# A nanobody against a Brevibacillus lipoyl-binding domain

The starting design was a 122-residue nanobody (VHH) directed at a lipoyl-binding domain-containing protein from Brevibacillus.

Target sequence: MVLKDEIIARLAGTIQQISCQTGEYVQEGETLFVLVSQEGETIPVISRVSGKVGELEVELGEDVIAGMILTVVYME

Starting binder: QVQLQESGGGLVQAGGSLRLSCAASGNVYRITAAGWYRQAPGKERELVAGITRRDRTNYADSVKGRFTISRDNAKNTVYLQMNSLKPEDTAVYYCAVIAKGSPYTDETHFYWGQGTQVTVSS

A model of the two together, with the target as the first chain:
Amino acid sequence: MVLKDEIIARLAGTIQQISCQTGEYVQEGETLFVLVSQEGETIPVISRVSGKVGELEVELGEDVIAGMILTVVYME
Amino acid sequence: QVQLQESGGGLVQAGGSLRLSCAASGNVYRITAAGWYRQAPGKERELVAGITRRDRTNYADSVKGRFTISRDNAKNTVYLQMNSLKPEDTAVYYCAVIAKGSPYTDETHFYWGQGTQVTVSS
């Protein structure tokens, strides 16, 4: 059984920072991305679980839409 | 500039099917991500389906198993196949697209379609 948590952009914006990479183990509460909203608000995107980061769906400076998957964190 | 042309909406009986298309034209090298959203009267716009750079898809719980998002990168077109339609699916459906204008830049831009009405009668 593969447990996973999809890391989703909650609103439209731009990827200002990526603080994780594919294959990396991350802890619950760790910041994985930082978005800047269309209104200029800086919003951290955190992992709600501990696990291994899957493939990244975005690159630095790219736009995102609300509800877009940024990556997946796989739990054991 | 990029223009999105949505098509495929209309009136359909419950249990029927529709396929929505969203064709991007203009200064578009590649669509990197896309989604379909819908908004019913008096409700907030909601994500229906999304597709990422690596073709990872996600769906609203209310449409899982009935709707399929896909894309054709050669045509810069995003699709939503809607099967087993219910009256509750009645809404204006909007395409959202993130696209690159050139193979030589990482810069993307975000575009909304104008919306297409889907009406499902009982």

Residues are numbered sequentially along each chain, without an antibody scheme. All structures were modelled, and every binding outcome is a prediction from the modelled interface rather than a measurement.

The binder sat across an acidic stretch of the target and an adjoining hydrophobic loop. In CDR2, Arg53 formed salt bridges with target Glu59 and Glu62, Arg56 paired with target Glu57, and Asn58 hydrogen-bonded to the backbone of target Gly67. CDR3 lay along target Glu62 through Ile65, while framework Tyr37 and Leu47 covered target Ile65 through Gly67. Each variant was compared with its parent, the best design up to that point.

## The CDR2 flank and the CDR3 edge

Thr57→Ala in CDR2 rendered the binder less potent in the prediction. The threonine had only grazed target Ile69, and the variant could not be placed reliably. So marginal a contact does not explain the loss, though the branched side chain may have helped shape the loop.

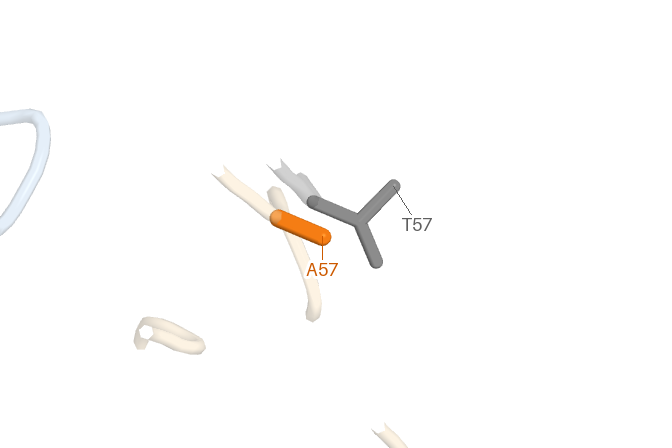
Thr57→Ala, with no target residue near enough to draw; close-ups show old side chains in gray, new ones in orange and target residues in blue. Throughout, dashed lines are the polar contacts of just the one model drawn; the text counts only contacts that most of the models share.

Predicted affinity for Thr108→Ser in CDR3 was essentially unaltered. Threonine had rested against target Glu62 and hydrogen-bonded to both the side chain and backbone of target Asp63. Serine only brushed Asp63, and binder His109 lost its backbone bond to that residue, suggesting these bonds contributed little on balance.

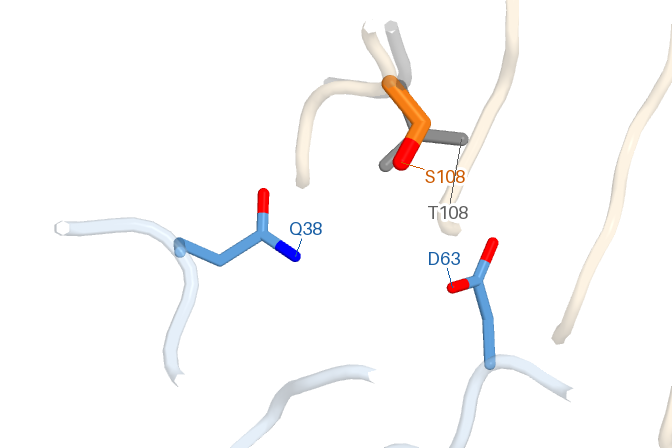
Thr108→Ser near target Gln38 and Asp63, with the old binder overlaid on the new pose.

The binder bearing Arg56→His and Thr57→Val in CDR2, with Ile98→Val in CDR3, was predicted to underperform the parent. Arg56 had paired with target Glu57 and lain against Ile69 and Val72, Thr57 had skimmed Ile69, and Ile98 had covered target Asp63 through Ile65. No dependable pose emerged, and no single replacement could be blamed.

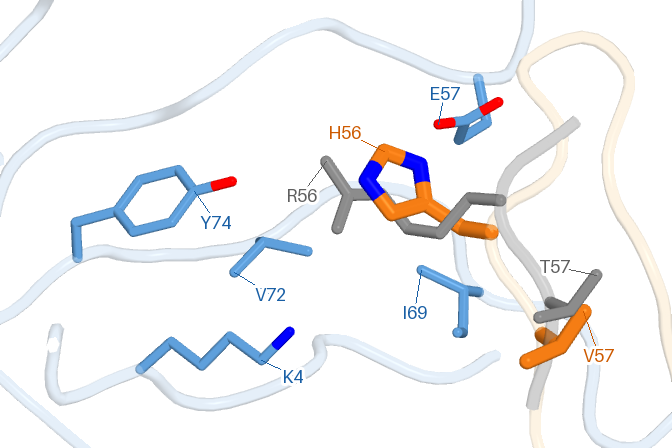
Arg56→His and Thr57→Val beside target Lys4, Glu57, Ile69, Val72 and Tyr74.

Ile98→Thr left the binder neither more nor less potent in the model. The smaller, polar side chain kept target Asp63 and Val64 but gave up Ile65. Binder Thr108 and His109 each lost a hydrogen bond to Asp63, while Phe110 gained one through its backbone and reached target Val64, a possible compensation.

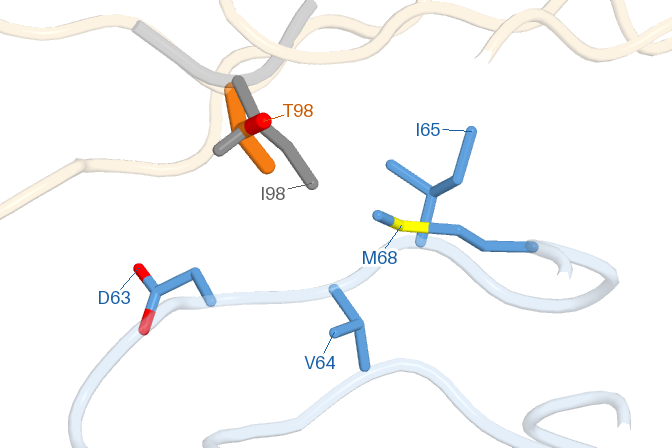
Ile98→Thr with target Asp63, Val64, Ile65 and Met68.

Computed affinity for His109→Phe in CDR3 was about the same. Histidine had bonded to target Asp63 through its backbone, whereas phenylalanine just touched target Gln38. Binder Ala33 left target Met68 and Arg53 lost its packing against target Glu59, but binder Asp106 also moved away from Glu59, perhaps relieving some repulsion.

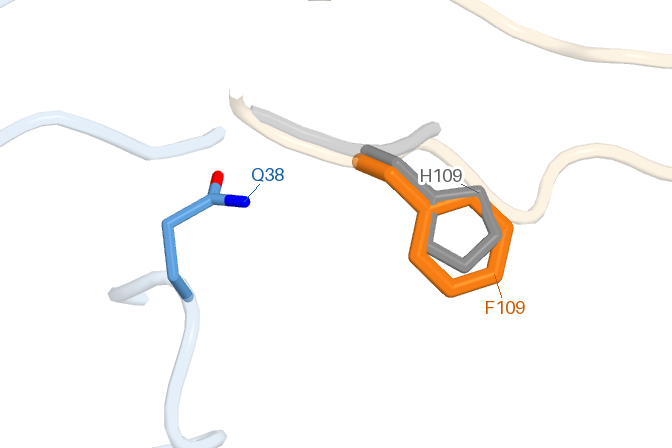
His109→Phe near target Gln38, with the old binder overlaid on the new pose.

## Around the target's Ile65–Ile69 loop

The binder bearing Phe110→Trp in CDR3 fell short of the parent in predicted binding. Phenylalanine had leaned on target Ile65, and with tryptophan the model found no convincing arrangement. The larger ring may have been too bulky for this edge of the site.

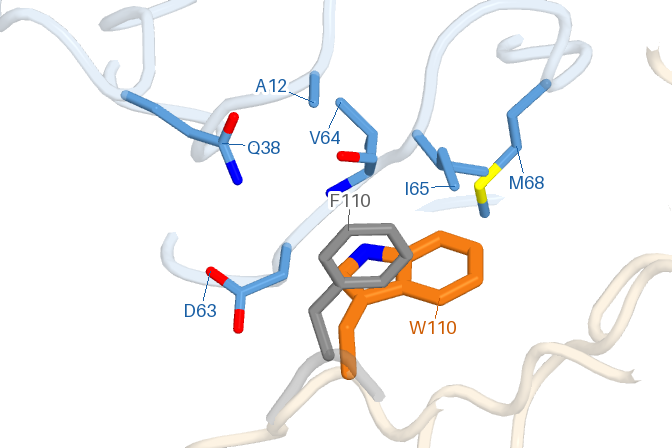
Phe110→Trp among target Ala12, Gln38, Asp63, Val64, Ile65 and Met68.

Ala33→Trp in CDR1, Asn58→Tyr in CDR2 and His109→Arg in CDR3 together made the binder less potent, as modelled. The original residues had met target Met68, Gly67 and Ile69, and Asp63, respectively. The variant's placement was uncertain. Crowding was plausible with three larger side chains, but their effects could not be separated.

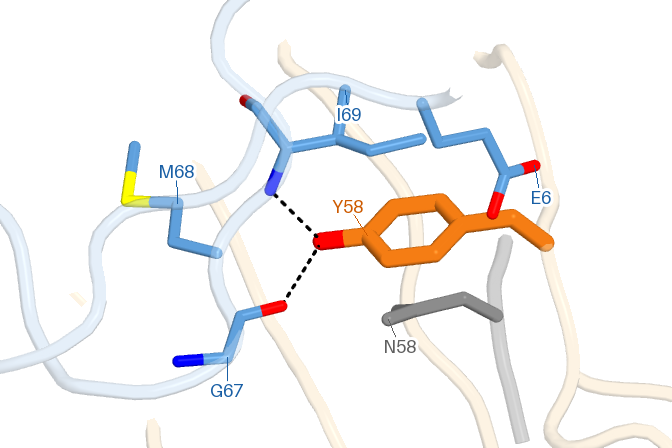
Asn58→Tyr beside target Glu6, Gly67, Met68 and Ile69.

Predicted affinity for Asn58→Leu was severely compromised. Asparagine had hydrogen-bonded to the backbone of target Gly67 while resting on Ile69. Leucine is similar in size but has no side-chain hydrogen-bonding group, and it yielded no trustworthy pose. The position probably needed a polar partner for the target's exposed backbone.

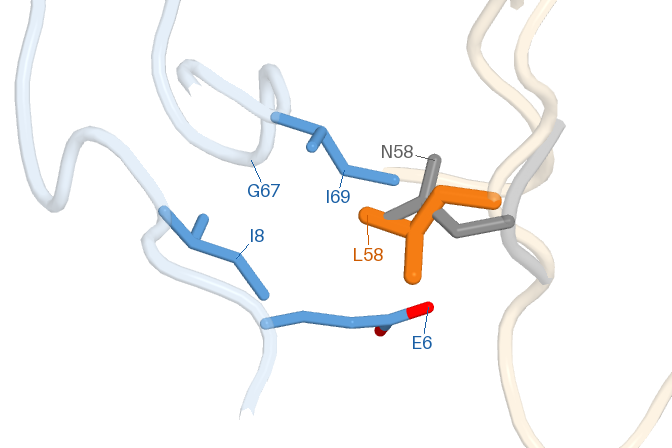
Asn58→Leu with target Glu6, Ile8, Gly67 and Ile69.

## CDR2 along the target surface

The binder bearing Thr52→Arg, Arg53→Gly and Arg54→Gly was predicted to perform like the parent. The glycines gave up Arg53's salt bridges to target Glu59 and Glu62 and Arg54's contacts along target Glu55 through Glu57. Where Thr52 had bonded to Glu57, Arg52 bound that residue's backbone, paired with Glu62 and lay against target Met68. The pose shifted, bringing binder Thr32 and Ala33 onto target Asp63. These gains may have offset the losses.

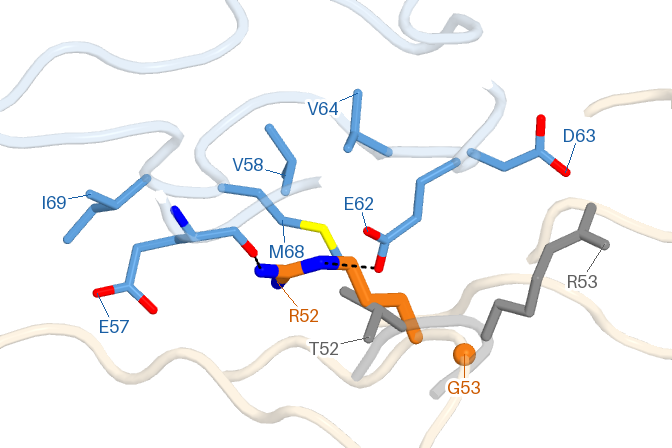
Thr52→Arg and Arg53→Gly near target Glu57, Glu62, Asp63 and Met68, with the old binder overlaid on the new pose.

Arg56→Asn left modelled potency about where it was. A hydrogen bond to target Glu57 replaced the salt bridge, and packing against target Ile69 and Val72 disappeared. So did an unfavorable approach to the positive charge of target Lys4, while binder Arg53 gained a bond to the Glu57 backbone. The exchange appeared roughly even, and the starting design remained the parent.

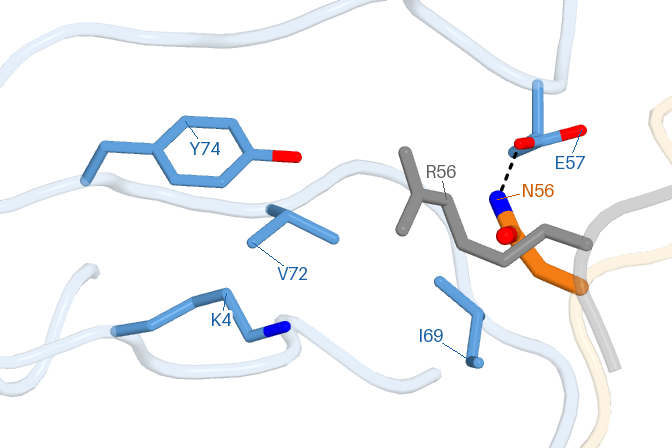
Arg56→Asn with target Lys4, Glu57, Ile69, Val72 and Tyr74.

Predicted affinity for Asn58→Gln was improved. Asparagine had bonded to the backbone of target Gly67; glutamine, one methylene longer, bonded to that of Ile69 and lay against both Met68 and Ile69. The pose shifted, so that binder Thr52 left target Glu57, Ala33 moved from Met68 to target Asp63, and Thr32 hydrogen-bonded to Asp63. Given the leucine result, the likely advantage was extra reach with the amide retained. Gln58 was carried forward.

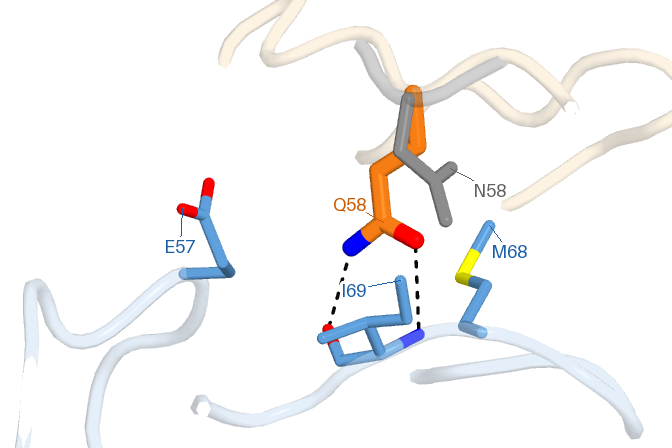
Asn58→Gln beside target Glu57, Met68 and Ile69, with the old binder overlaid on the new pose.

## CDR3 and CDR1 beside target Ile65

The binder bearing Phe110→Leu outperformed the parent in the prediction. In the parent's shifted pose, phenylalanine had touched target Ala12, Gln38 and Ile65 and bonded to Gln38 through its backbone. Leucine kept only the packing and bond with Gln38, so the contacts alone did not explain the gain. Together with the tryptophan variant, it suggested that a compact side chain fitted more easily. Leu110 was kept.

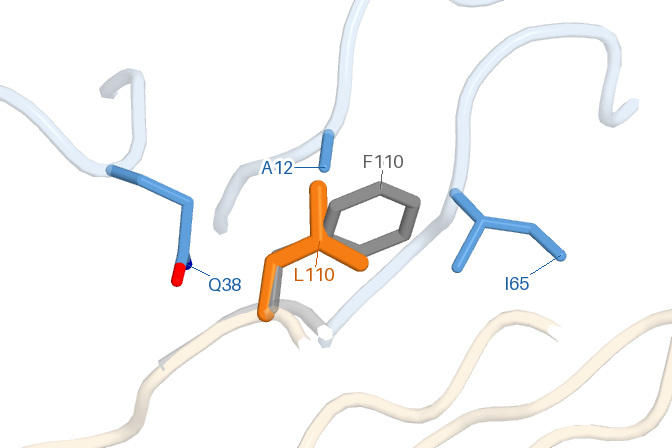
Phe110→Leu with target Ala12, Gln38 and Ile65.

Ala34→Val in CDR1 lowered the binder's expected potency. Both side chains made only glancing contact with target Ile65 and Met68, leaving no evident cause at the interface.

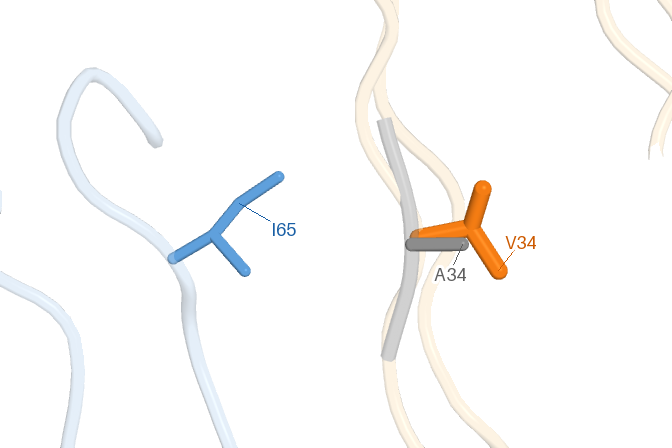
Ala34→Val near target Ile65.

Computed affinity for Gly35→Arg, also in CDR1, was sharply compromised. Glycine had sat at the edge of contact with target Ile65, and the arginine variant had no reliable placement. A long, charged side chain probably found neither room nor an acidic partner against this hydrophobic loop.

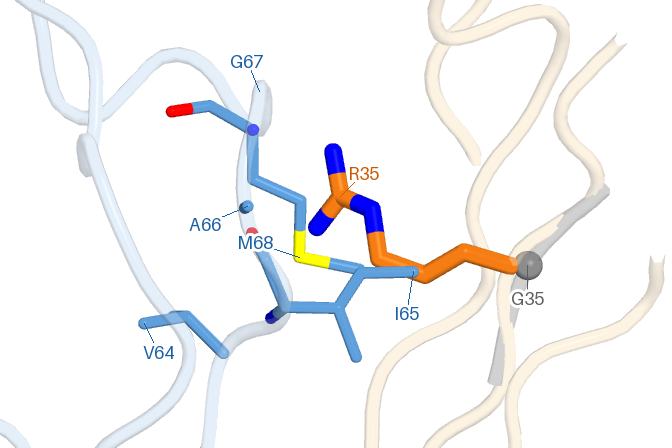
Gly35→Arg beside target Val64 through Met68, with the variant overlaid on the earlier design's pose.

## CDR2 and the target's glutamates

The binder bearing Arg54→Ser was predicted to outperform the parent. Arginine had by then been forming a salt bridge with target Glu59. Serine instead hydrogen-bonded to target Glu62 through both side chain and backbone, while binder Arg56 lost a bond to the backbone of target Glu57. Short-range bonding may have suited this parent's loop better than the ion pair. Ser54 passed into the next parent.

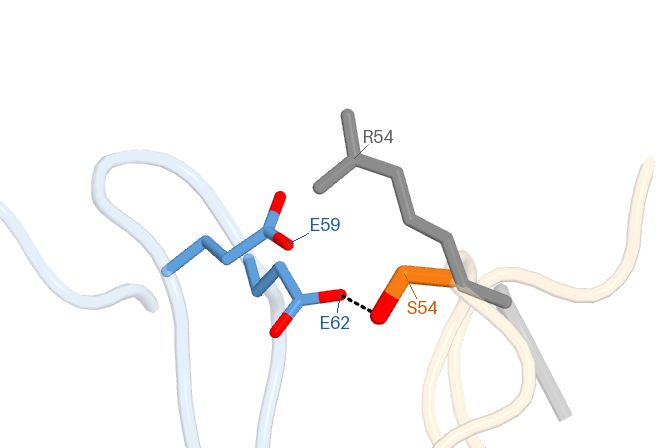
Arg54→Ser with target Glu59 and Glu62.

Ala34→Val, Thr52→Lys and Ser54→Arg together rendered the binder more potent in the model, and all were carried forward. Thr52 had bonded to target Glu62 and rested on Met68. Lysine kept Met68, formed a salt bridge with target Glu57 and bonded to the backbone of target Ile69. Arg54 traded serine's Glu62 bonds for its former pairing with target Glu59. Binder Arg53 also gained a salt bridge to Glu59 and hydrogen bonds with target Gly61 and Glu62. Val34 still only skimmed target Ile65 and Met68, and binder Leu47 lost contact with Ile65.

This variant differed from the earlier Ala34→Val variant only at position 52, which pointed to lysine as the source of the advantage between them. Its hydrocarbon stem could plausibly lie along the methionine while its charged tip reached the glutamate.

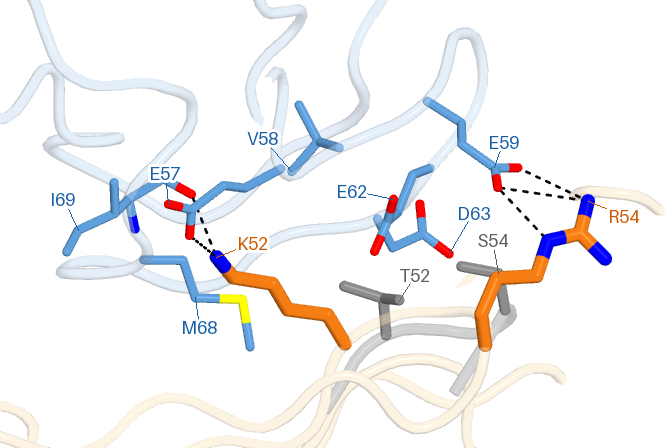
Thr52→Lys and Ser54→Arg among target Glu57, Glu59, Glu62, Met68 and Ile69.

Predicted affinity for Arg54→Lys was unaltered. Lysine preserved both the packing and the salt bridge with target Glu59, and binder Arg53 added a bond to the backbone of target Leu60. Either long, basic side chain seemed adequate, and the parent retained Arg54.

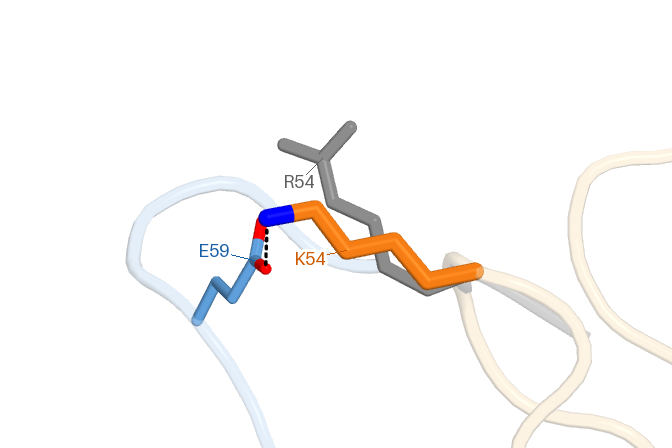
Arg54→Lys beside target Glu59.

## What the target favors

The best design overall carried Ala34→Val, Thr52→Lys, Asn58→Gln and Phe110→Leu, with position 54 back at arginine. It was predicted to bind far better than the starting design, and its interface was modelled with confidence.

Final binder: QVQLQESGGGLVQAGGSLRLSCAASGNVYRITAVGWYRQAPGKERELVAGIKRRDRTQYADSVKGRFTISRDNAKNTVYLQMNSLKPEDTAVYYCAVIAKGSPYTDETHLYWGQGTQVTVSS

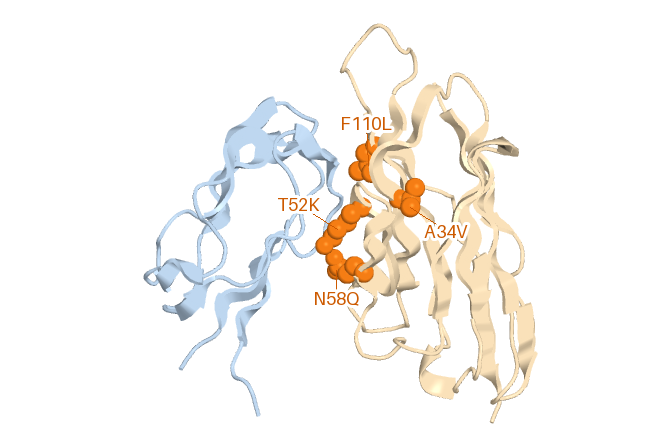
The whole final complex, with the target in pale blue, the binder in pale orange and side chains that differ from the start as orange spheres.

The predictions favored a CDR2 that combined charge pairing with hydrogen bonds to the target's backbone. Binder position 58 did best with glutamine, whose amide finally engaged the backbones of target Gly67 and Ile69. Position 52 favored lysine, spanning target Met68 to reach Glu57. Arg53 and Arg54 met target Glu59, although position 54 also accepted lysine and had preferred serine alongside Thr52. Position 56 did not need a charge in the starting pose.

Around that core, binder Thr32 and Ala33 met target Asp63, while Tyr37, Leu47 and Ile98 covered the hydrophobic loop beginning at target Ile65. Position 110 favored a compact hydrophobic residue beside target Ala12 and Gln38. Positions 98, 108 and 109 tolerated the single replacements tried.

The predictions argued against leucine at binder position 58, arginine at 35, tryptophan at 110 and alanine at 57. Val34 was unfavorable alone and should not be assumed to help simply because the final design contains it.